# Substitutions in a helical minibinder against a fasciclin domain protein

The binder covered a surface of the fasciclin domain-containing protein from *Anseongella ginsenosidimutans* that ran from a helix, past an exposed phenylalanine, to neighbouring strands and loops. The 75-residue design laid two helices across this site.

Target sequence: MNRYNKHLKRTAWLLSGLILLAASCSKDEYYMDGGVSDPRFEGSIIEYLDSQPFHFDTLATIVRLAGLEDEFTNDSLTFFAPTDNTIKNTVEILNDLLYSGGKDTIKTLNQVDTLLWRKYLSRYLFEGVFELKDYPQIDFEVKQIYPGQNFYSYDGDVMNVGLIYHDQNGVQYVGYRQLSISFIPDVSRPESNWTTALVASANIRPLNGMVHVLSDDHTFLFDMFNLANELSIVMPDAGSTAEQ

Starting binder sequence: SELREIYEKFLERVRDRLEKFLEMEMKRVLRLRGITDPEEIEKVREKYEEKLEEIMEVVEEQFEERLEAEEEAAQ

Co-folded model of the target and the binder:
Amino acid sequence: MNRYNKHLKRTAWLLSGLILLAASCSKDEYYMDGGVSDPRFEGSIIEYLDSQPFHFDTLATIVRLAGLEDEFTNDSLTFFAPTDNTIKNTVEILNDLLYSGGKDTIKTLNQVDTLLWRKYLSRYLFEGVFELKDYPQIDFEVKQIYPGQNFYSYDGDVMNVGLIYHDQNGVQYVGYRQLSISFIPDVSRPESNWTTALVASANIRPLNGMVHVLSDDHTFLFDMFNLANELSIVMPDAGSTAEQ
Amino acid sequence: SELREIYEKFLERVRDRLEKFLEMEMKRVLRLRGITDPEEIEKVREKYEEKLEEIMEVVEEQFEERLEAEEEAAQ
């Protein structure tokens, strides 16, 4: 069996984490089928992010820079939340690319054009409130049979969201359920070149919406190289003082 | 030159970081698509290696331009 089928981050949560509590919580969290309790949060989506600063302090800053705080407070939304670790890893690579092009690097998040933050962060954001169980099945081996569903993101990008039914002990589709979210870069070739992130913790329910927390191991903003190109146009040359 | 040594060390760090990043993405694709056949794994690996080399070619060209500009300024 190859090392990918270790699926250890997810399988460890089900099989080797905190045995009794993790198995119980993981099943309830990943298998949200009628009568399973949801984790509720007594605040807005933005208040939820603020309440979890270890995971979301950087993300909450970006939401505010993008001018989305009012939407995250008041609108009925579903948000697929990347963690600060994902953001950090991506910014390190962006800075390598900016530095190689002779540009200022990102030392503070407000150096990035706020319209770029809004453009790319909106790929994680959807109108309406959708639980894990509201999404149709996806199976990446047989997408023609189980394709998930395409949605427009808040800013109009085409995204696919689907519910993966994992196998267990060699039996198909009987294991835990996991959401995937994928960016579809070319709508004229909608089956090609998806960039996919997986949900690690689903169905967090703030007062105004739904939050699904992404695992750390995806490409932040779904299109790091296009973002790097756009940044290289707007960032000042290195050594030019940007006092604004 | 000393500047060239600095750039070459930086290029190696960028390559290492990108390799680790792309390997993580490749492993996710292999797992999601259920690819276990060694020939198919190698085809996927080759695509990610091509992606890495495309990025590094751009980075290397940018550094060569900077070296040329600084050598001209130094006369």

All structures were computed, and every outcome reflects a prediction of the interface rather than a measured affinity. Each mutant was made from the current lead, initially the starting design, and its substitutions were kept only if it improved on that lead.

## 1. R17P + E23H

In the binder's first helix, Arg17 lay against target Glu92 and Ile93 and formed a salt bridge with Asp96, while Glu23 made no lasting contact. Set against the current lead, the mutant was predicted to bind far worse. No reliable pose emerged. Proline removes the charge and disrupts helices, making it the likelier cause, although it was not tested alone.

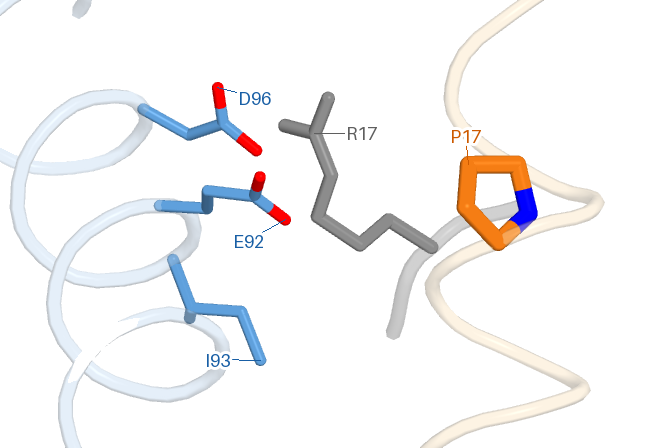
R17P overlaid on the earlier pose near target Glu92, Ile93 and Asp96, with the old side chain gray, the new one orange and target residues blue. Here and below, any dashes link polar atoms that lie close in one sampled model; the text goes by what most predictions agree on, which may be fewer bonds.

## 2. R66N

Arg66, in the binder's second helix, hydrogen-bonded to the backbone of target Tyr99. R66N appeared severely detrimental to predicted binding. Asparagine only grazed target Tyr99, Ser100 and Gly102, and was probably too short to make the bond.

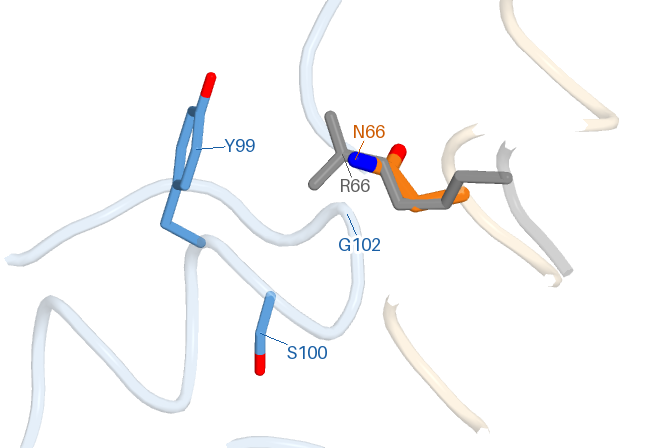
R66N beside target Tyr99, Ser100 and Gly102.

## 3. F10H + M24R

In the first helix, binder Phe10 rested on target Asp96 and Tyr99, and Met24 on target Asp217. With both substitutions, computed binding came out about equal to that of the current lead. His10 kept only the Tyr99 contact, Arg24 found no steady partner, and binder Arg28 left target Leu198. A ring against Tyr99 may have been sufficient.

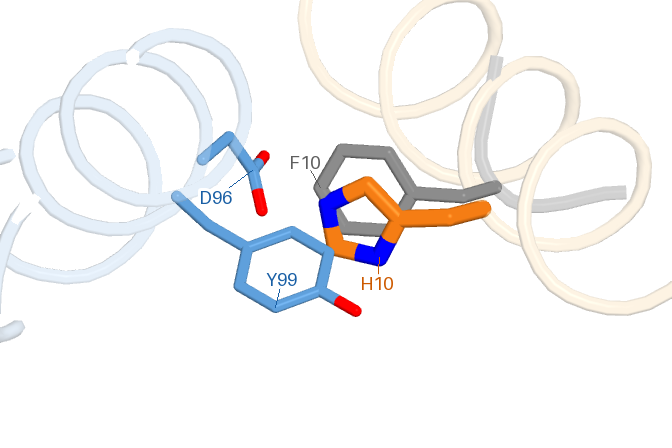
F10H beside target Asp96 and Tyr99.

## 4. R33Y

Arg33, at the end of the binder's first helix, only brushed target Phe140 and Glu141. The mutant's predicted binding was superior, and it became the current lead. Tyr33 settled against Phe140, although binder Arg28 lost contact with target Leu198. An aromatic ring probably covered the phenylalanine better than a flexible, charged chain had.

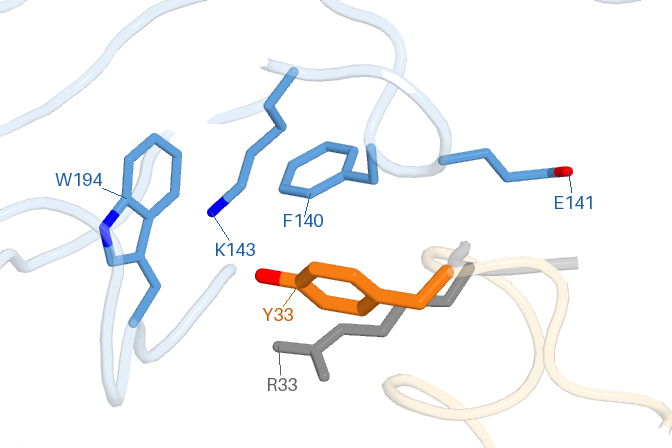
R33Y among target Phe140, Glu141, Lys143 and Trp194.

## 5. L22K + E25K

In the first helix, binder Leu22 grazed target Phe225 and Glu25 hydrogen-bonded to target Thr219. The pair appeared detrimental to modelled binding. Lys22 made no steady contact, Lys25 lost the hydrogen bond, and the binder shifted. Binder Arg13, Lys51 and Gln62 lost their respective salt bridge to target Asp96 and packing on Phe225 and Gly101. Either lysine could have been responsible.

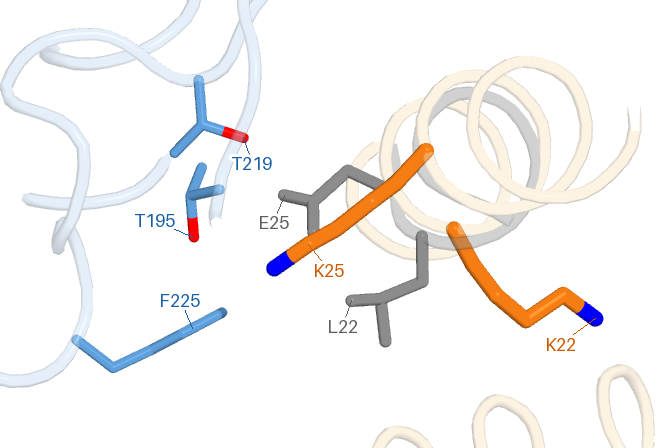
L22K + E25K near target Thr195, Thr219 and Phe225.

## 6. V14A

Binder Val14, in the first helix, lay against target Asp96. With V14A, predicted binding came out level with the current lead. Alanine still touched Asp96, suggesting that a small side chain sufficed. Binder Leu32 gained contact with target Leu198, while the salt bridge from binder Arg13 to Asp96 disappeared without evident cost.

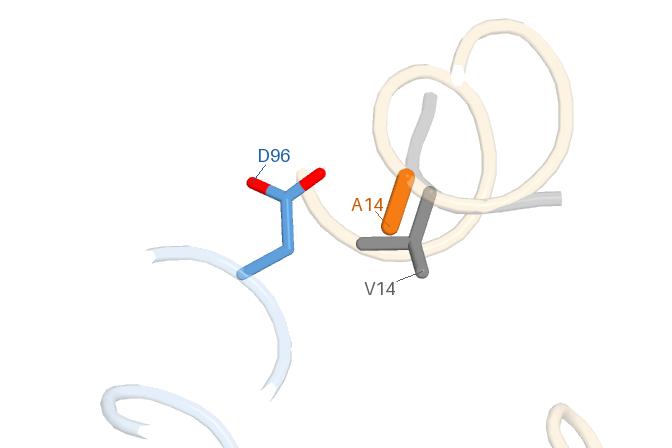
V14A beside target Asp96.

## 7. F10G

Binder Phe10 covered target Asp96 and Tyr99. Compared with the current lead, the glycine mutant was predicted to bind less well. Unlike histidine, glycine held neither contact. The missing ring, and perhaps glycine's poor helix propensity, would explain the difference.

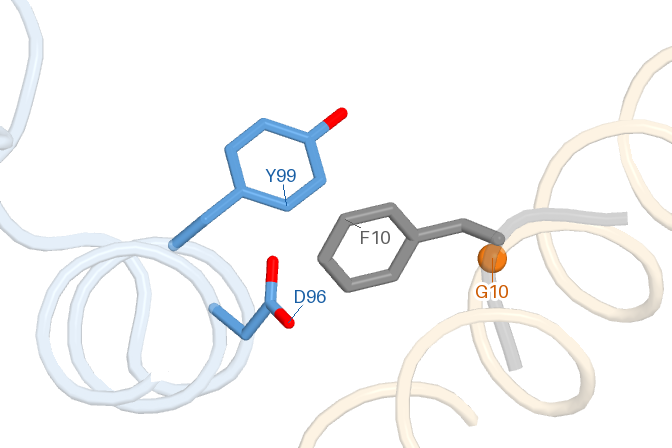
F10G beside target Asp96 and Tyr99.

## 8. Q62N

Gln62, in the binder's second helix, lay against target Ser100 and Gly101, hydrogen-bonding to the serine and the glycine backbone. Q62N appeared inconsequential for predicted binding. Asparagine lost the backbone bond but kept the packing and the Ser100 bond, which were apparently enough.

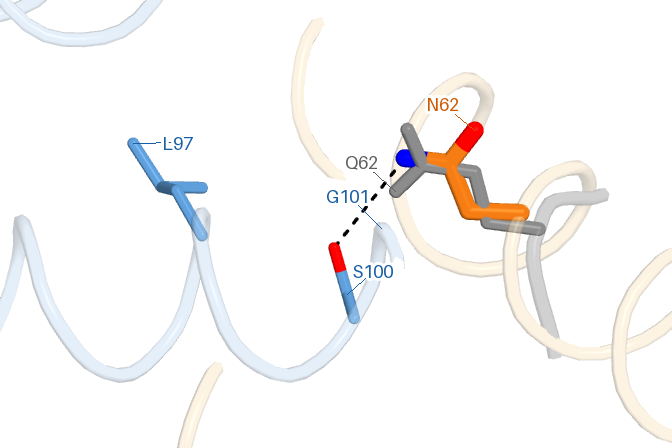
Q62N near target Leu97, Ser100 and Gly101.

## 9. R17W + R66T

In the current lead, binder Arg17 formed salt bridges with target Glu92 and Asp96, and Arg66 bonded to the target's Tyr99 backbone. With both replaced, computed binding came out far weaker. The mutant had no dependable pose. Tryptophan cannot pair with acids as arginine does, and threonine is short, so polar anchors on both helices were probably lost. Their separate costs remained unknown.

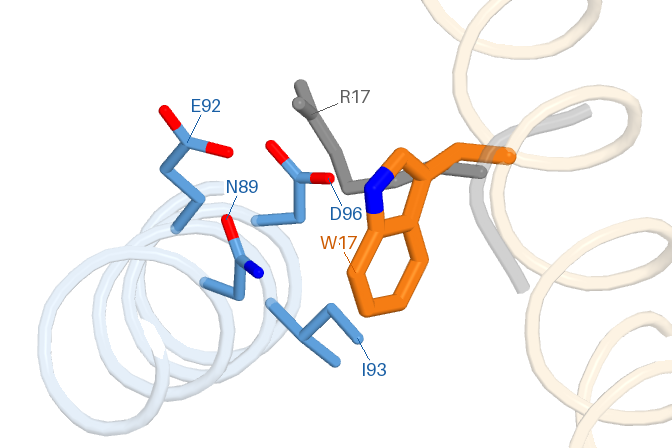
R17W overlaid on the earlier pose near target Asn89, Glu92, Ile93 and Asp96.

## 10. L32T

Late in the first helix, binder Leu32 nestled against target Phe140 and Thr196. The mutant's predicted binding was inferior to the current lead's. Threonine reached only Phe140, and was probably too small and polar to fill this largely nonpolar patch.

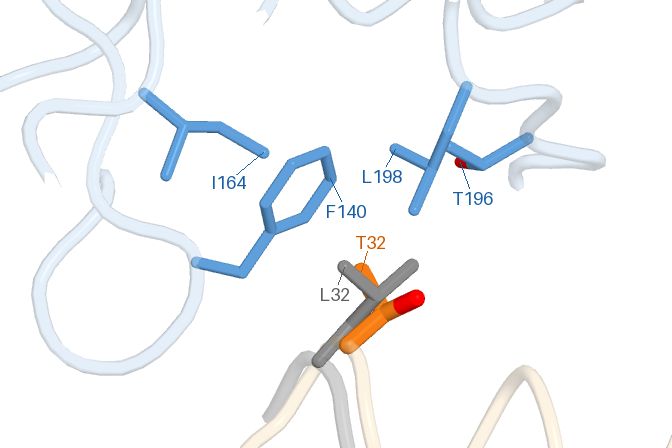
L32T among target Phe140, Ile164, Thr196 and Leu198.

## 11. R28Q + G34I

Binder Arg28, in the first helix, bonded to the backbones of target Thr196 and Asp217 and touched His218. Gly34, in the following loop, grazed target Glu141. The pair appeared neutral for modelled binding. Gln28 kept the backbone bonds, Ile34 rested on Glu141, and binder Leu32 reached target Leu198. Hydrogen bonding may therefore have mattered more than charge at position 28.

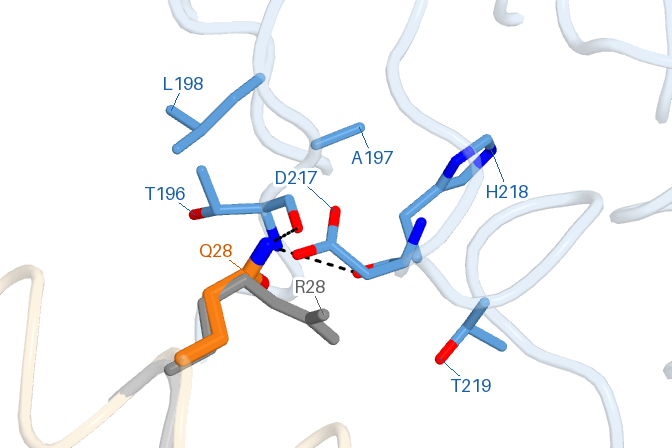
R28Q beside target Thr196, Ala197, Leu198, Asp217, His218 and Thr219.

## 12. M24R + R31M

Binder Met24 lay on target Asp217, and Arg31, further along the first helix, skimmed target Leu198. With these substitutions, predicted binding came out about the same. Both new side chains barely met those partners, and binder Arg28 lost its bond to target Thr196. Both positions seemed peripheral.

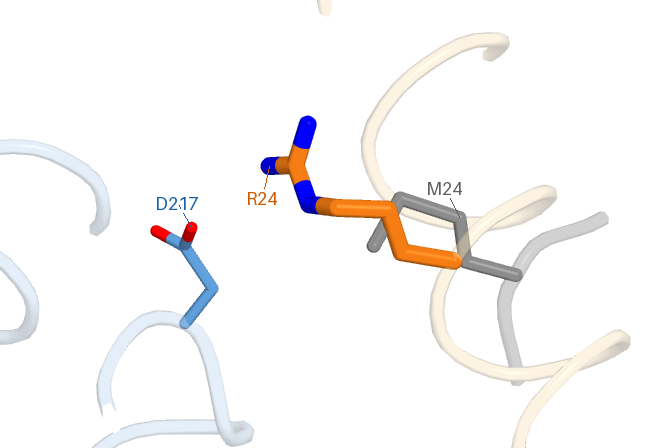
M24R beside target Asp217.

## 13. L22Q + L32R

Binder Leu22 lightly touched target Phe225, while Leu32 sat against target Phe140 and Thr196. Set against the current lead, the mutant was predicted to bind far worse. No pose could be assigned with confidence. A charge on the nonpolar patch was a plausible cause, consistent with L32T, but Gln22 may have contributed.

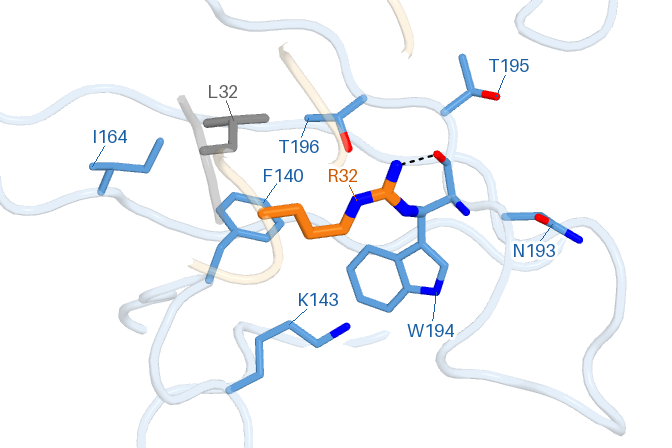
L32R among target Phe140, Lys143, Ile164, Asn193, Trp194, Thr195 and Thr196.

## 14. L18F

Leu18, midway along the binder's first helix, met target Phe225. L18F appeared detrimental to predicted binding. The ring reached target Ile93 and Leu97 as well, but binder Lys51 lost contact with Phe225. The extra bulk may have disturbed an already close fit.

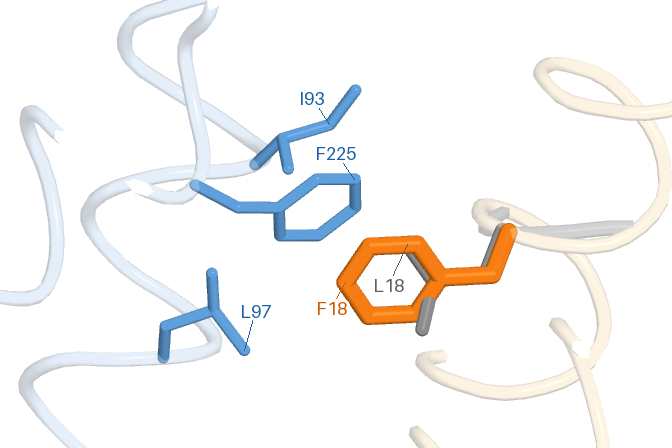
L18F among target Ile93, Leu97 and Phe225.

## 15. G34R

In the binder's loop, Gly34 scarcely touched target Glu141. With G34R, computed binding came out about equal to the current lead's. Arginine formed salt bridges with target Asp139 and Glu141, yet these brought no evident benefit, perhaps because water competes well for exposed charges.

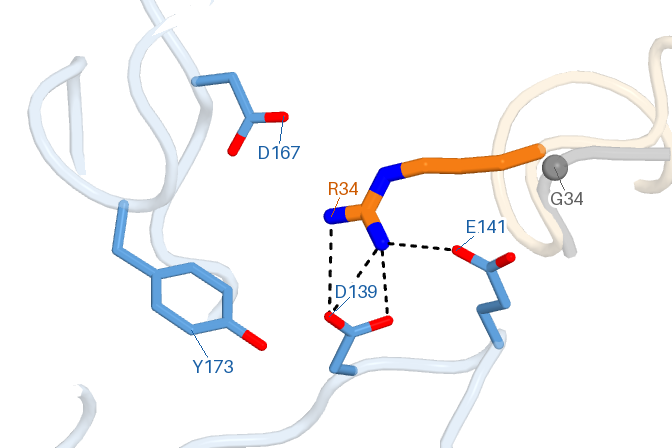
G34R near target Asp139, Glu141, Asp167 and Tyr173.

## 16. L18W

Binder Leu18 rested on target Phe225. The tryptophan mutant was predicted to bind less well than the current lead. Trp18 touched target Ile93, Leu97, Met224 and Phe225 and hydrogen-bonded to Asp96, but binder Lys51 again left Phe225. As with phenylalanine, crowding probably outweighed the added contacts.

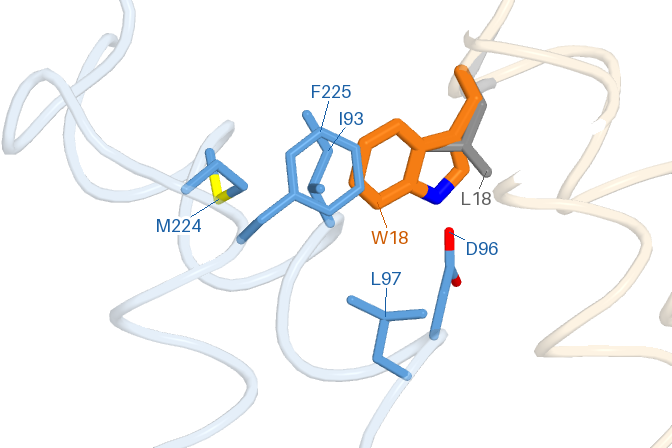
L18W among target Ile93, Asp96, Leu97, Met224 and Phe225.

## 17. Q62I

Binder Gln62 hydrogen-bonded to target Ser100 and the Gly101 backbone. Q62I appeared strongly detrimental to modelled binding. Isoleucine only leaned on Gly101. Since asparagine had been tolerated, losing the bond and packing to Ser100 was the likely cause.

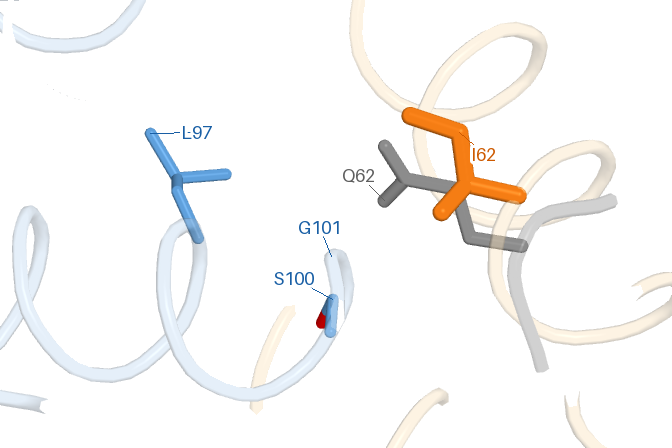
Q62I near target Leu97, Ser100 and Gly101.

## 18. M24R + F63L

Binder Met24 touched target Asp217, and Phe63, in the second helix, lay across target Tyr99 and Ser100. With this pair, predicted binding came out stronger, and the mutant became the current lead. Arg24 had no steady partner and Leu63 touched only Ser100, so the contacts did not explain the gain. Earlier mutants carrying M24R had been neutral, which hinted at Leu63, but neither substitution was tested alone. The binder's Arg13 salt bridge to target Asp96 was absent, as in many neutral and weaker mutants.

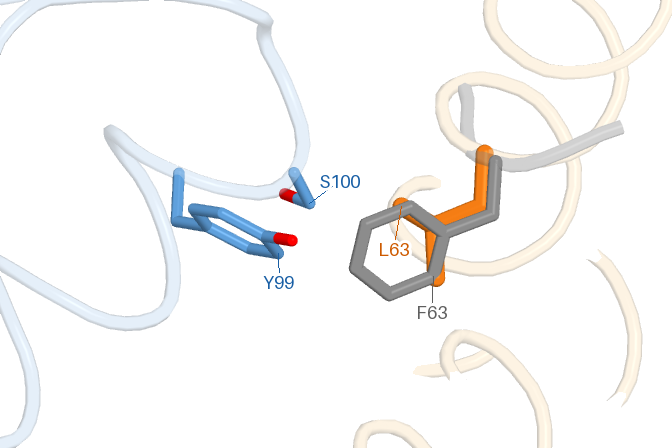
F63L beside target Tyr99 and Ser100.

## The final design

The best design carried M24R + R33Y + F63L. It had a confidently modelled interface and was predicted to bind far better than the starting design.

Final binder sequence: SELREIYEKFLERVRDRLEKFLEREMKRVLRLYGITDPEEIEKVREKYEEKLEEIMEVVEEQLEERLEAEEEAAQ

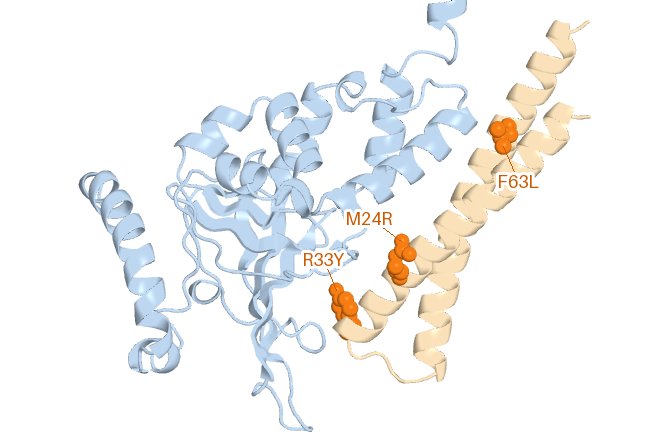
The final complex, with the target pale blue, the binder pale orange and the side chains that differ from the start as orange spheres.

## What the target wants from a binder

Along the target's helix, the predictions favored polar anchors: an amide at binder position 62 for target Ser100, a long hydrogen-bond donor at 66 for the Tyr99 backbone and, on the evidence of double mutants only, arginine at 17 for Glu92 and Asp96. Glutamine appeared able to replace arginine at binder position 28, which bonded to the target's Thr196 and Asp217 backbone.

For packing, they favored a ring at binder position 10 against target Tyr99, leucine at 18 against Phe225, and leucine at 32 with tyrosine at 33 against Phe140. Leucine at 63 was favored alongside Arg24, while positions 14, 31 and 34 tolerated the changes tried.

The predictions argued against glycine at binder position 10, large aromatics at 18, polar or charged residues at 32, isoleucine at 62, short side chains at 66 and paired lysines at 22 and 25. Additional contacts alone did not ensure better predicted binding.